Substitutions in a nanobody against a DUF982 protein

The nanobody covers a mostly helical surface of a DUF982 domain-containing protein from Rhizobiaceae, along with a loop near the start of that chain. The surface mixes exposed hydrophobic side chains with polar and charged ones.

Target sequence: MSTLVIESDFTVAWKVPVQVRVGRGFVESVRGPEEGLQYLSYRWPVTSGTCYDEARLKCLRALQKRFPCEAARDAFILAAQEARMLAS

Starting nanobody: QVQLVESGGALVQPGGSLRLSCAASGFTYPPLSARWYRQAPGKEREWVAGMLLLFGITSYEDSVKGRFTISRDDARNTVYLQMNSLKPEDTAVYYCNVLSGTYYWGQGTQVTVSS

Structure prediction before any mutation:
Amino acid sequence: MSTLVIESDFTVAWKVPVQVRVGRGFVESVRGPEEGLQYLSYRWPVTSGTCYDEARLKCLRALQKRFPCEAARDAFILAAQEARMLAS
Amino acid sequence: QVQLVESGGALVQPGGSLRLSCAASGFTYPPLSARWYRQAPGKEREWVAGMLLLFGITSYEDSVKGRFTISRDDARNTVYLQMNSLKPEDTAVYYCNVLSGTYYWGQGTQVTVSS
Repeated sequence: MSTLVIESDFTVAWKVPVQVRVGRGFVESVRGPEEGLQYLSYRWPVTSGTCYDEARLKCLRALQKRFPCEAARDAFILAAQEARMLAS
Repeated sequence: QVQLVESGGALVQPGGSLRLSCAASGFTYPPLSARWYRQAPGKEREWVAGMLLLFGITSYEDSVKGRFTISRDDARNTVYLQMNSLKPEDTAVYYCNVLSGTYYWGQGTQVTVSS
């Protein structure tokens, strides 16, 4: 049995990417909590709100292995809905 | 246009030290994270160290912990890998990888540890 597994390189992927649209651009796939943080930090229309705050925290914790990766996906979807960025 | 340029690779004796640099420019979005990978001849590329730049959080592959330190200089838009107590098994081409909207790779810098 190998060491108990820790994703040590911050690369964690969601089973199903989340589809978003930034402004009037093309639909883009967000493939995991690291990319999610990129969008939340630098591409979000309003960096405030309950869902926004929870998604930012939960994506960060997922990268630190302190929160379930798929549950961070749920939080990211809620933030995308709050920001009217969810594209499906 | 995005450019990532690694430098600092050299031939060094076992037990020696090197500092690698990854100079970054041309990003539309501030980089969220930076990583170092390495690839020895005939082997798969492996992750070495990483940093979530916005949060200052670092992580290291077990075999380099305590010997390698990732750091950055925001004024120069450069990420470093300080490598101490170098071993022959550290011999590889070292690559910088940066997330800014998408993942970007440098061309690599050769580190050779041999007596």

All structures here, and all gains, losses and ties in binding, are computational estimates rather than measurements. Residues are numbered sequentially along each chain, without an antibody numbering scheme. Each step alters the binder and is compared with the baseline, the best design so far.

The first step changes glycine 50 to aspartate and phenylalanine 55 to tyrosine, for a predicted loss. Asp50 hydrogen-bonds to the target's Ser8 and nearby backbone, but the binder's Arg35 loses its bond to target Thr11. Tyr55 bonds to target Arg56 while giving up packing on Leu37. The new polar contacts may not repay what they displace.

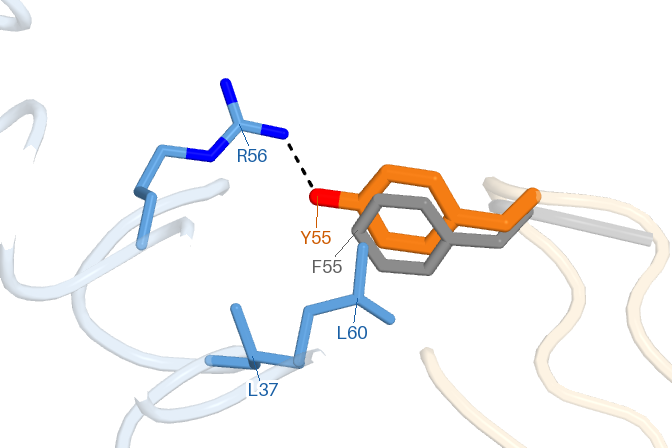
Phenylalanine 55 to tyrosine near target Leu37, Arg56 and Leu60, with the old side chain gray, the new one orange and target residues blue. Dashes in these pictures mark polar contacts in a single prediction; the text follows the consensus of the predictions, so the two can differ.

Leucine 32 to phenylalanine with serine 59 to tryptophan gives a predicted gain and becomes the baseline. Phe32 keeps leucine's contacts with target Glu34, Leu37 and Gln38 and adds Tyr42. Trp59 gives up a backbone bond to target Ser8 but packs on Gln64 as well as Phe10. Either larger ring could help by covering more surface.

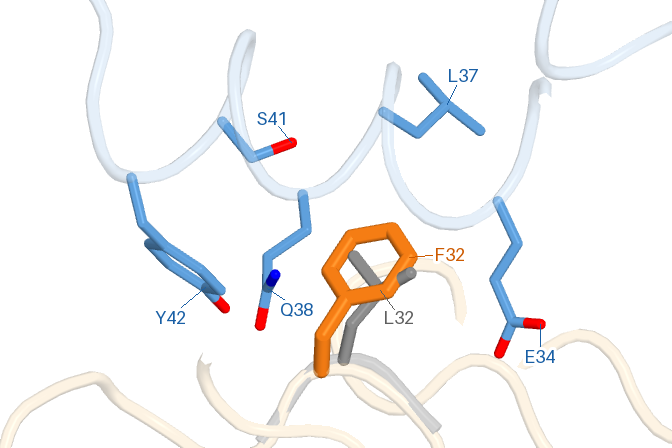
Leucine 32 to phenylalanine among target Glu34, Leu37, Gln38, Ser41 and Tyr42.

Changing proline 31 to tyrosine brings a large predicted loss. Both side chains only graze target Tyr42, so the contacts leave this result unexplained.

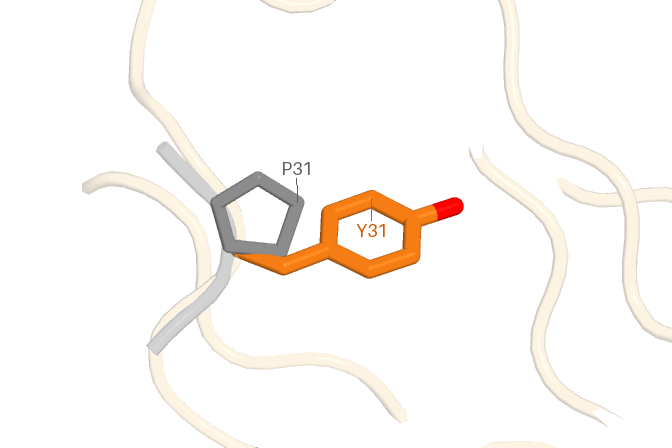
Proline 31 to tyrosine, with no target residue close enough to draw.

A large predicted loss follows phenylalanine 32 to serine with serine 100 to tyrosine. Ser32 hydrogen-bonds to target Glu34 but no longer packs on Leu37 or Tyr42, and the binder's Tyr29 loses its bond to target Arg43. Position 100 stays marginal, so the missing ring is the likelier cause.

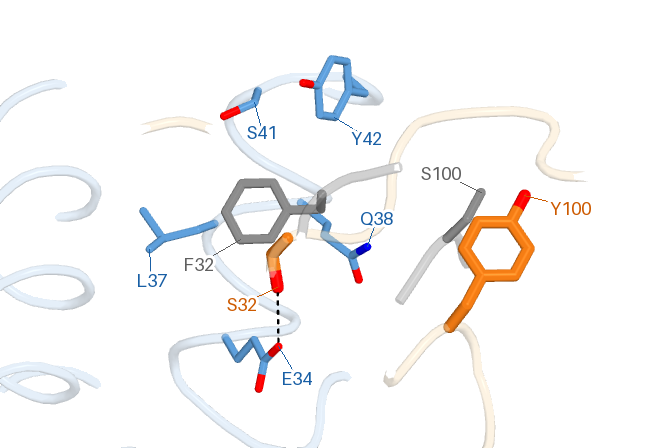
Phenylalanine 32 to serine and serine 100 to tyrosine, with target Glu34, Leu37, Gln38, Ser41 and Tyr42.

Arginine 35 to glycine produces a large predicted loss. Arginine forms a salt bridge with target Glu34, hydrogen-bonds to Ser8 and Thr11, and packs on Phe10, tying the target's loop and helix to one binder residue. Glycine offers none of this, and the binder adopts a different pose.

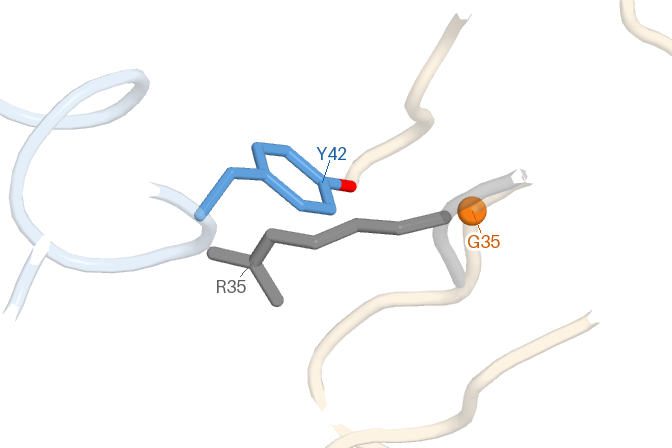
Arginine 35 to glycine near target Tyr42, with the old binder laid onto the new pose.

Tyrosine 104 to methionine leaves predicted binding essentially unchanged, and the baseline stays. Neither side chain makes lasting contact with the target, which probably explains the tolerance.

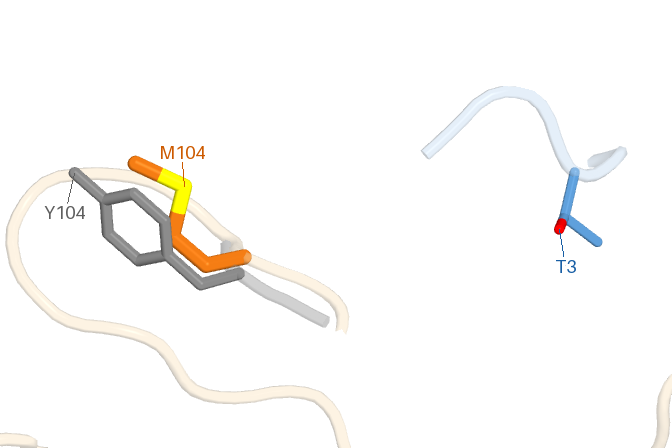
Tyrosine 104 to methionine near target Thr3.

Pairing leucine 54 to tyrosine with leucine 99 to tyrosine yields a predicted loss. Tyr54 packs on target Ser41 and Tyr42, which leucine only brushes, and Tyr99 adds target Glu35. However, the binder's Tyr29 and Gly101 lose their hydrogen bonds to target Arg43 and Gln38, respectively. The added bulk may unsettle neighboring contacts.

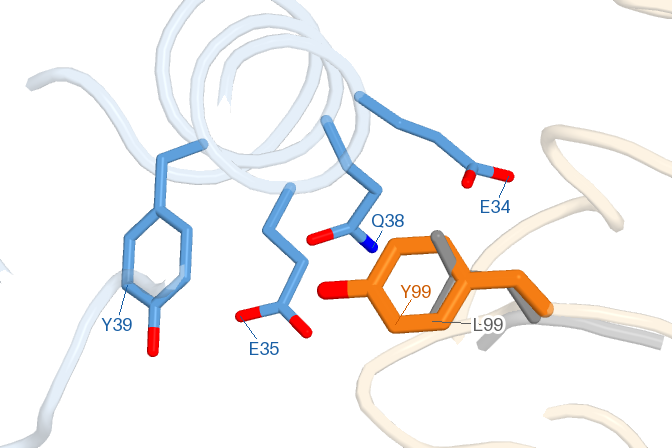
Leucine 99 to tyrosine beside target Glu34, Glu35, Gln38 and Tyr39.

With arginine 35 to tyrosine, the predicted loss is large. Tyrosine still packs on target Phe10 and hydrogen-bonds to Glu34, but the salt bridge and the bonds to Ser8 and Thr11 disappear. A neutral ring seems a poor replacement for arginine's charge and several hydrogen-bond donors.

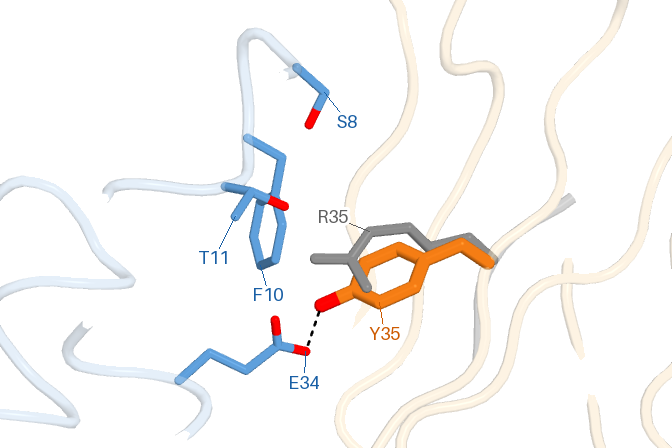
Arginine 35 to tyrosine among target Ser8, Phe10, Thr11 and Glu34.

Proline 31 to isoleucine makes a predicted gain and is carried forward. Proline just brushes target Tyr42 and isoleucine has no steady contact, although the binder's Tyr103 now packs on target Glu35. An effect on the shape of CDR1, the first binding loop, is possible, but the contacts do not show why isoleucine helps where tyrosine hurts.

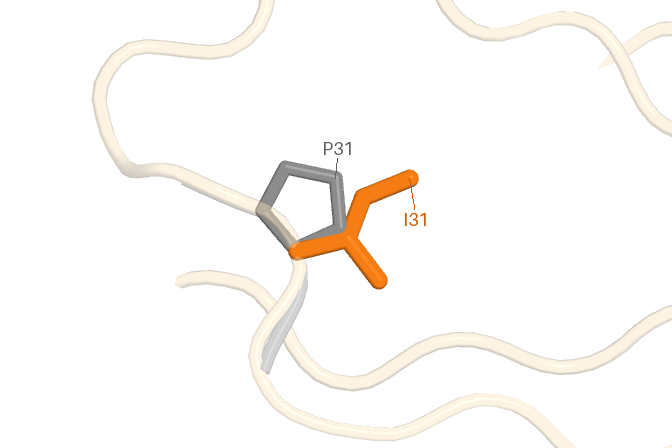
Proline 31 to isoleucine, with no target residue near enough to appear.

Isoleucine 57 to valine is neutral in the prediction and is not kept. Valine packs on target Gln64, whereas isoleucine lightly touches Leu60 and Gln64. Either branched side chain appears adequate.

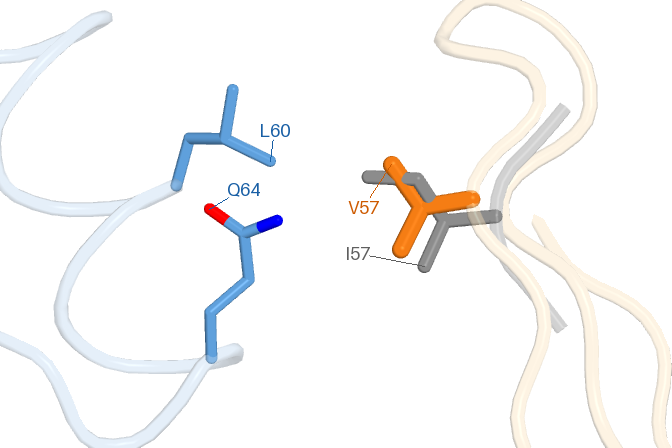
Isoleucine 57 to valine beside target Leu60 and Gln64.

Phenylalanine 32 to leucine together with tryptophan 59 to serine causes a large predicted loss. Back at their starting identities, Leu32 keeps only target Leu37 and Tyr42, and Ser59 trades Asp9, Phe10 and Gln64 for Glu7 and Ser8. The pose shifts, and the binder's Arg35 loses its bonds to target Ser8 and Thr11. This supports the aromatic pair without separating their contributions.

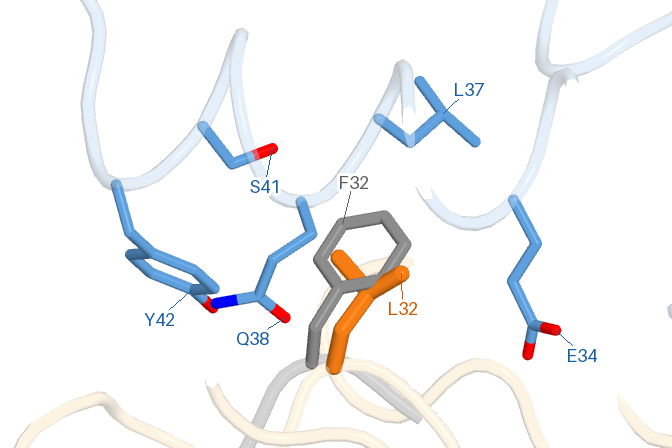
Phenylalanine 32 to leucine, with target Glu34, Leu37, Gln38, Ser41 and Tyr42.

The step combining leucine 52 to proline and phenylalanine 55 to tyrosine ends in a large predicted loss. Position 52 leaves target Leu63, and position 55 loses Leu37, Arg56 and Leu60. Proline restricts the backbone and may distort CDR2, although tyrosine could share the blame.

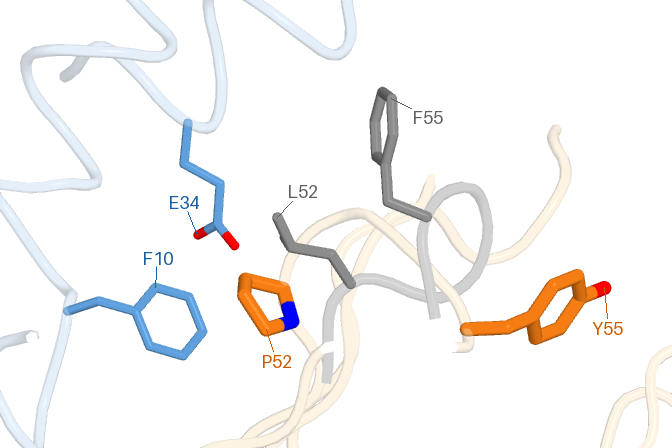
Phenylalanine 55 to tyrosine and leucine 52 to proline, with target Phe10 and Glu34 and the old binder laid onto the new pose.

Isoleucine 57 to histidine plus tryptophan 59 to arginine also gives a large predicted loss. His57 packs on target Gln64, but Arg59 loses tryptophan's packing on Asp9, Phe10 and Gln64. The binder's Arg35 again loses target Ser8 and Thr11. A flexible, charged chain probably covers this patch less well than a broad ring.

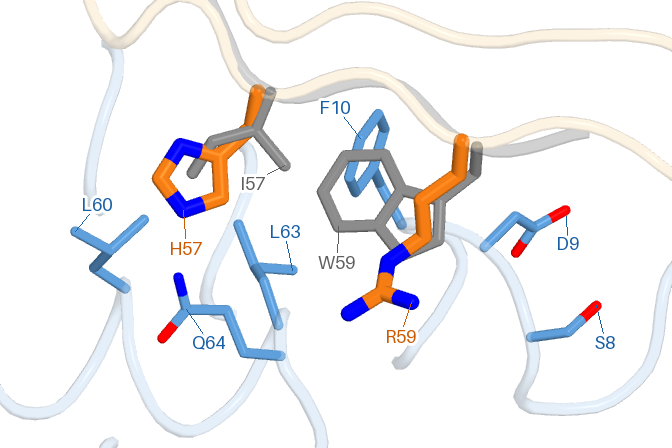
Tryptophan 59 to arginine and isoleucine 57 to histidine, with target Ser8, Asp9, Phe10, Leu60, Leu63 and Gln64.

A predicted gain comes from leucine 54 to proline with isoleucine 57 to valine, and both join the baseline. Pro54, like leucine, hardly meets the target, while Val57 packs on target Gln64. The binder's Tyr29 and Trp59 gain packing on target Tyr42 and Leu63, respectively. Since valine alone is neutral, proline or the combination seems responsible, perhaps by steadying CDR2.

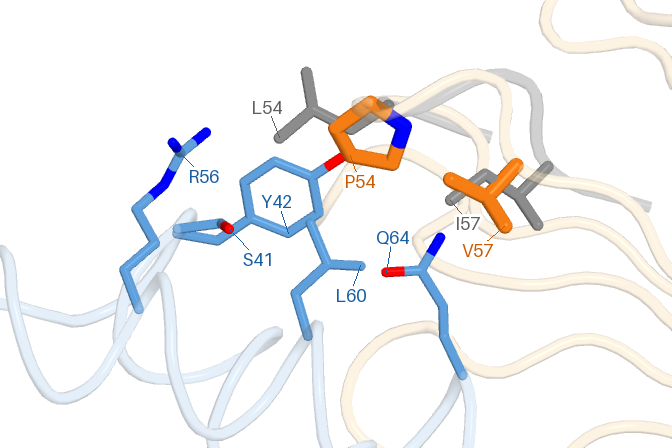
Isoleucine 57 to valine and leucine 54 to proline, with target Ser41, Tyr42, Arg56, Leu60 and Gln64.

Arginine 35 to histidine results in a predicted loss. Histidine keeps target Phe10 and hydrogen-bonds to Glu34, but the salt bridge and Ser8 bond go, and the pose shifts. Shorter and usually uncharged, it seems to do only part of arginine's job.

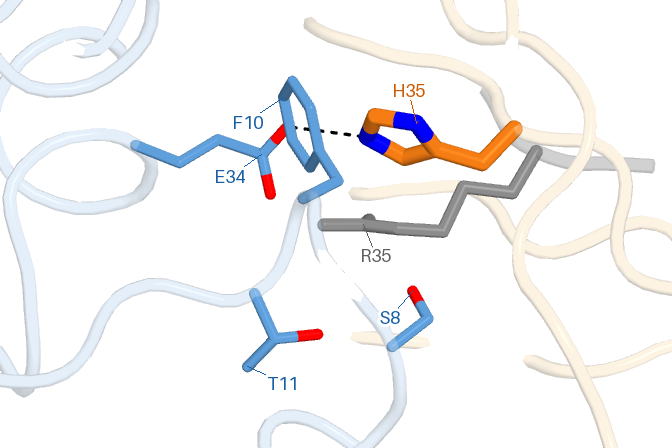
Arginine 35 to histidine among target Ser8, Phe10, Thr11 and Glu34.

For threonine 102 to glutamine, the prediction shows no real change, so threonine stays. Neither polar side chain holds a steady contact with the target.

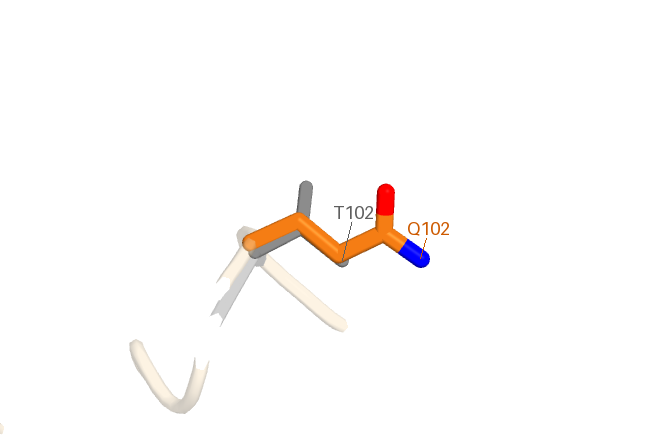
Threonine 102 to glutamine, with no target residue within drawing range.

Phenylalanine 32 to histidine with valine 57 to isoleucine incurs a large predicted loss. His32 retains target Leu37 and Gln38 but loses Glu34, Ser41 and Tyr42. Position 57 packs on target Gln64 either way, and the reverse swap is neutral earlier, so the smaller, more polar ring at 32 is the likelier cause.

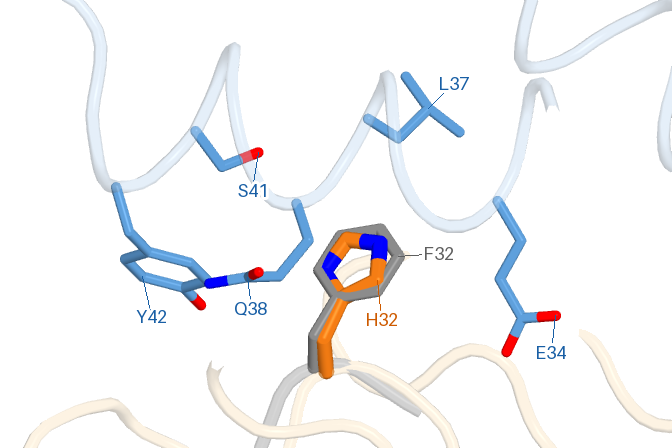
Phenylalanine 32 to histidine beside target Glu34, Leu37, Gln38, Ser41 and Tyr42.

Changing phenylalanine 55 to aspartate and leucine 99 to serine leads to a large predicted loss. The original residues pack on the target's Leu37, Arg56 and Leu60 and on its Glu34, Glu35 and Gln38, respectively. With both made small and polar, the binder cannot be placed reliably, so no new contacts can be described.

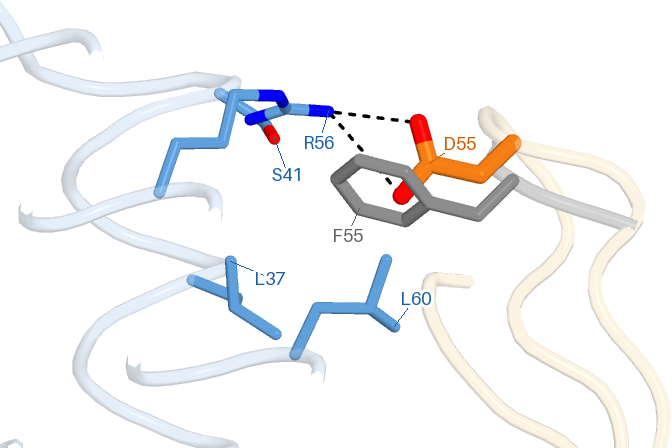
Phenylalanine 55 to aspartate, with target Leu37, Ser41, Arg56 and Leu60.

Phenylalanine 55 to isoleucine, on its own, gives a large predicted loss. Isoleucine keeps target Leu60 but loses Leu37 and Arg56, and packing by the binder's Tyr29, Trp47 and Leu52 also thins. Hydrophobicity alone appears insufficient without the ring's reach.

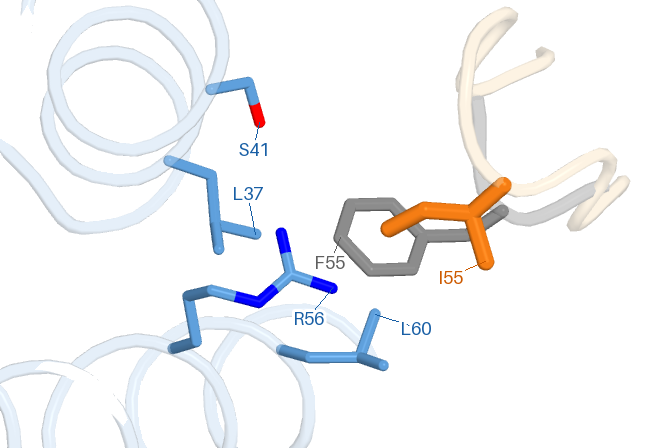
Phenylalanine 55 to isoleucine near target Leu37, Ser41, Arg56 and Leu60.

The best design carries Ile31, Phe32, Pro54, Val57 and Trp59. It shows a large predicted gain over the start, with a confidently modelled interface.

Final nanobody: QVQLVESGGALVQPGGSLRLSCAASGFTYPIFSARWYRQAPGKEREWVAGMLLPFGVTWYEDSVKGRFTISRDDARNTVYLQMNSLKPEDTAVYYCNVLSGTYYWGQGTQVTVSS

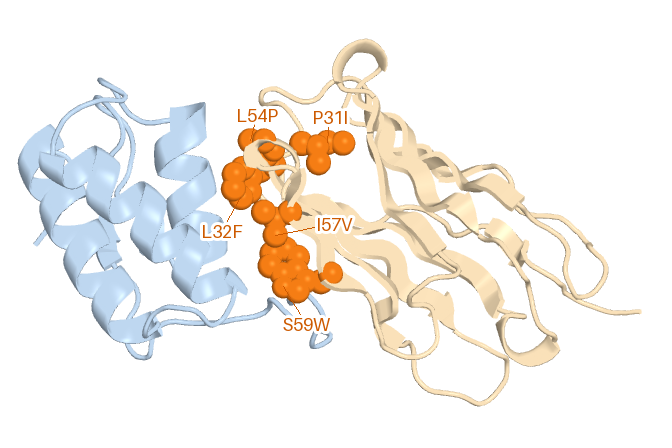
The whole final complex, with the target pale blue, the binder pale orange and side chains that differ from the start as orange spheres.

Against this target, the predictions favor arginine at binder position 35, linking target Glu34 to the loop around Ser8, and phenylalanine at 55, spanning target Leu37, Arg56 and Leu60. They also favor Phe32 across the target helix from Glu34 to Tyr42, together with Trp59 over target Asp9, Phe10, Leu63 and Gln64, though neither is tested alone. The binder's Leu52 and Leu99 add packing, while its Tyr29, Ser33 and Tyr103 supply hydrogen bonds. Ile31 and Pro54 with Val57 are favored, perhaps for loop shape, and positions 102 and 104 tolerate the substitutions tried.

The predictions argue against replacing Arg35, putting tyrosine at 31, or exchanging the rings at 32, 55 and 59 for smaller or more polar side chains. They also disfavor added bulk or new hydrogen bonds that come at the expense of existing contacts.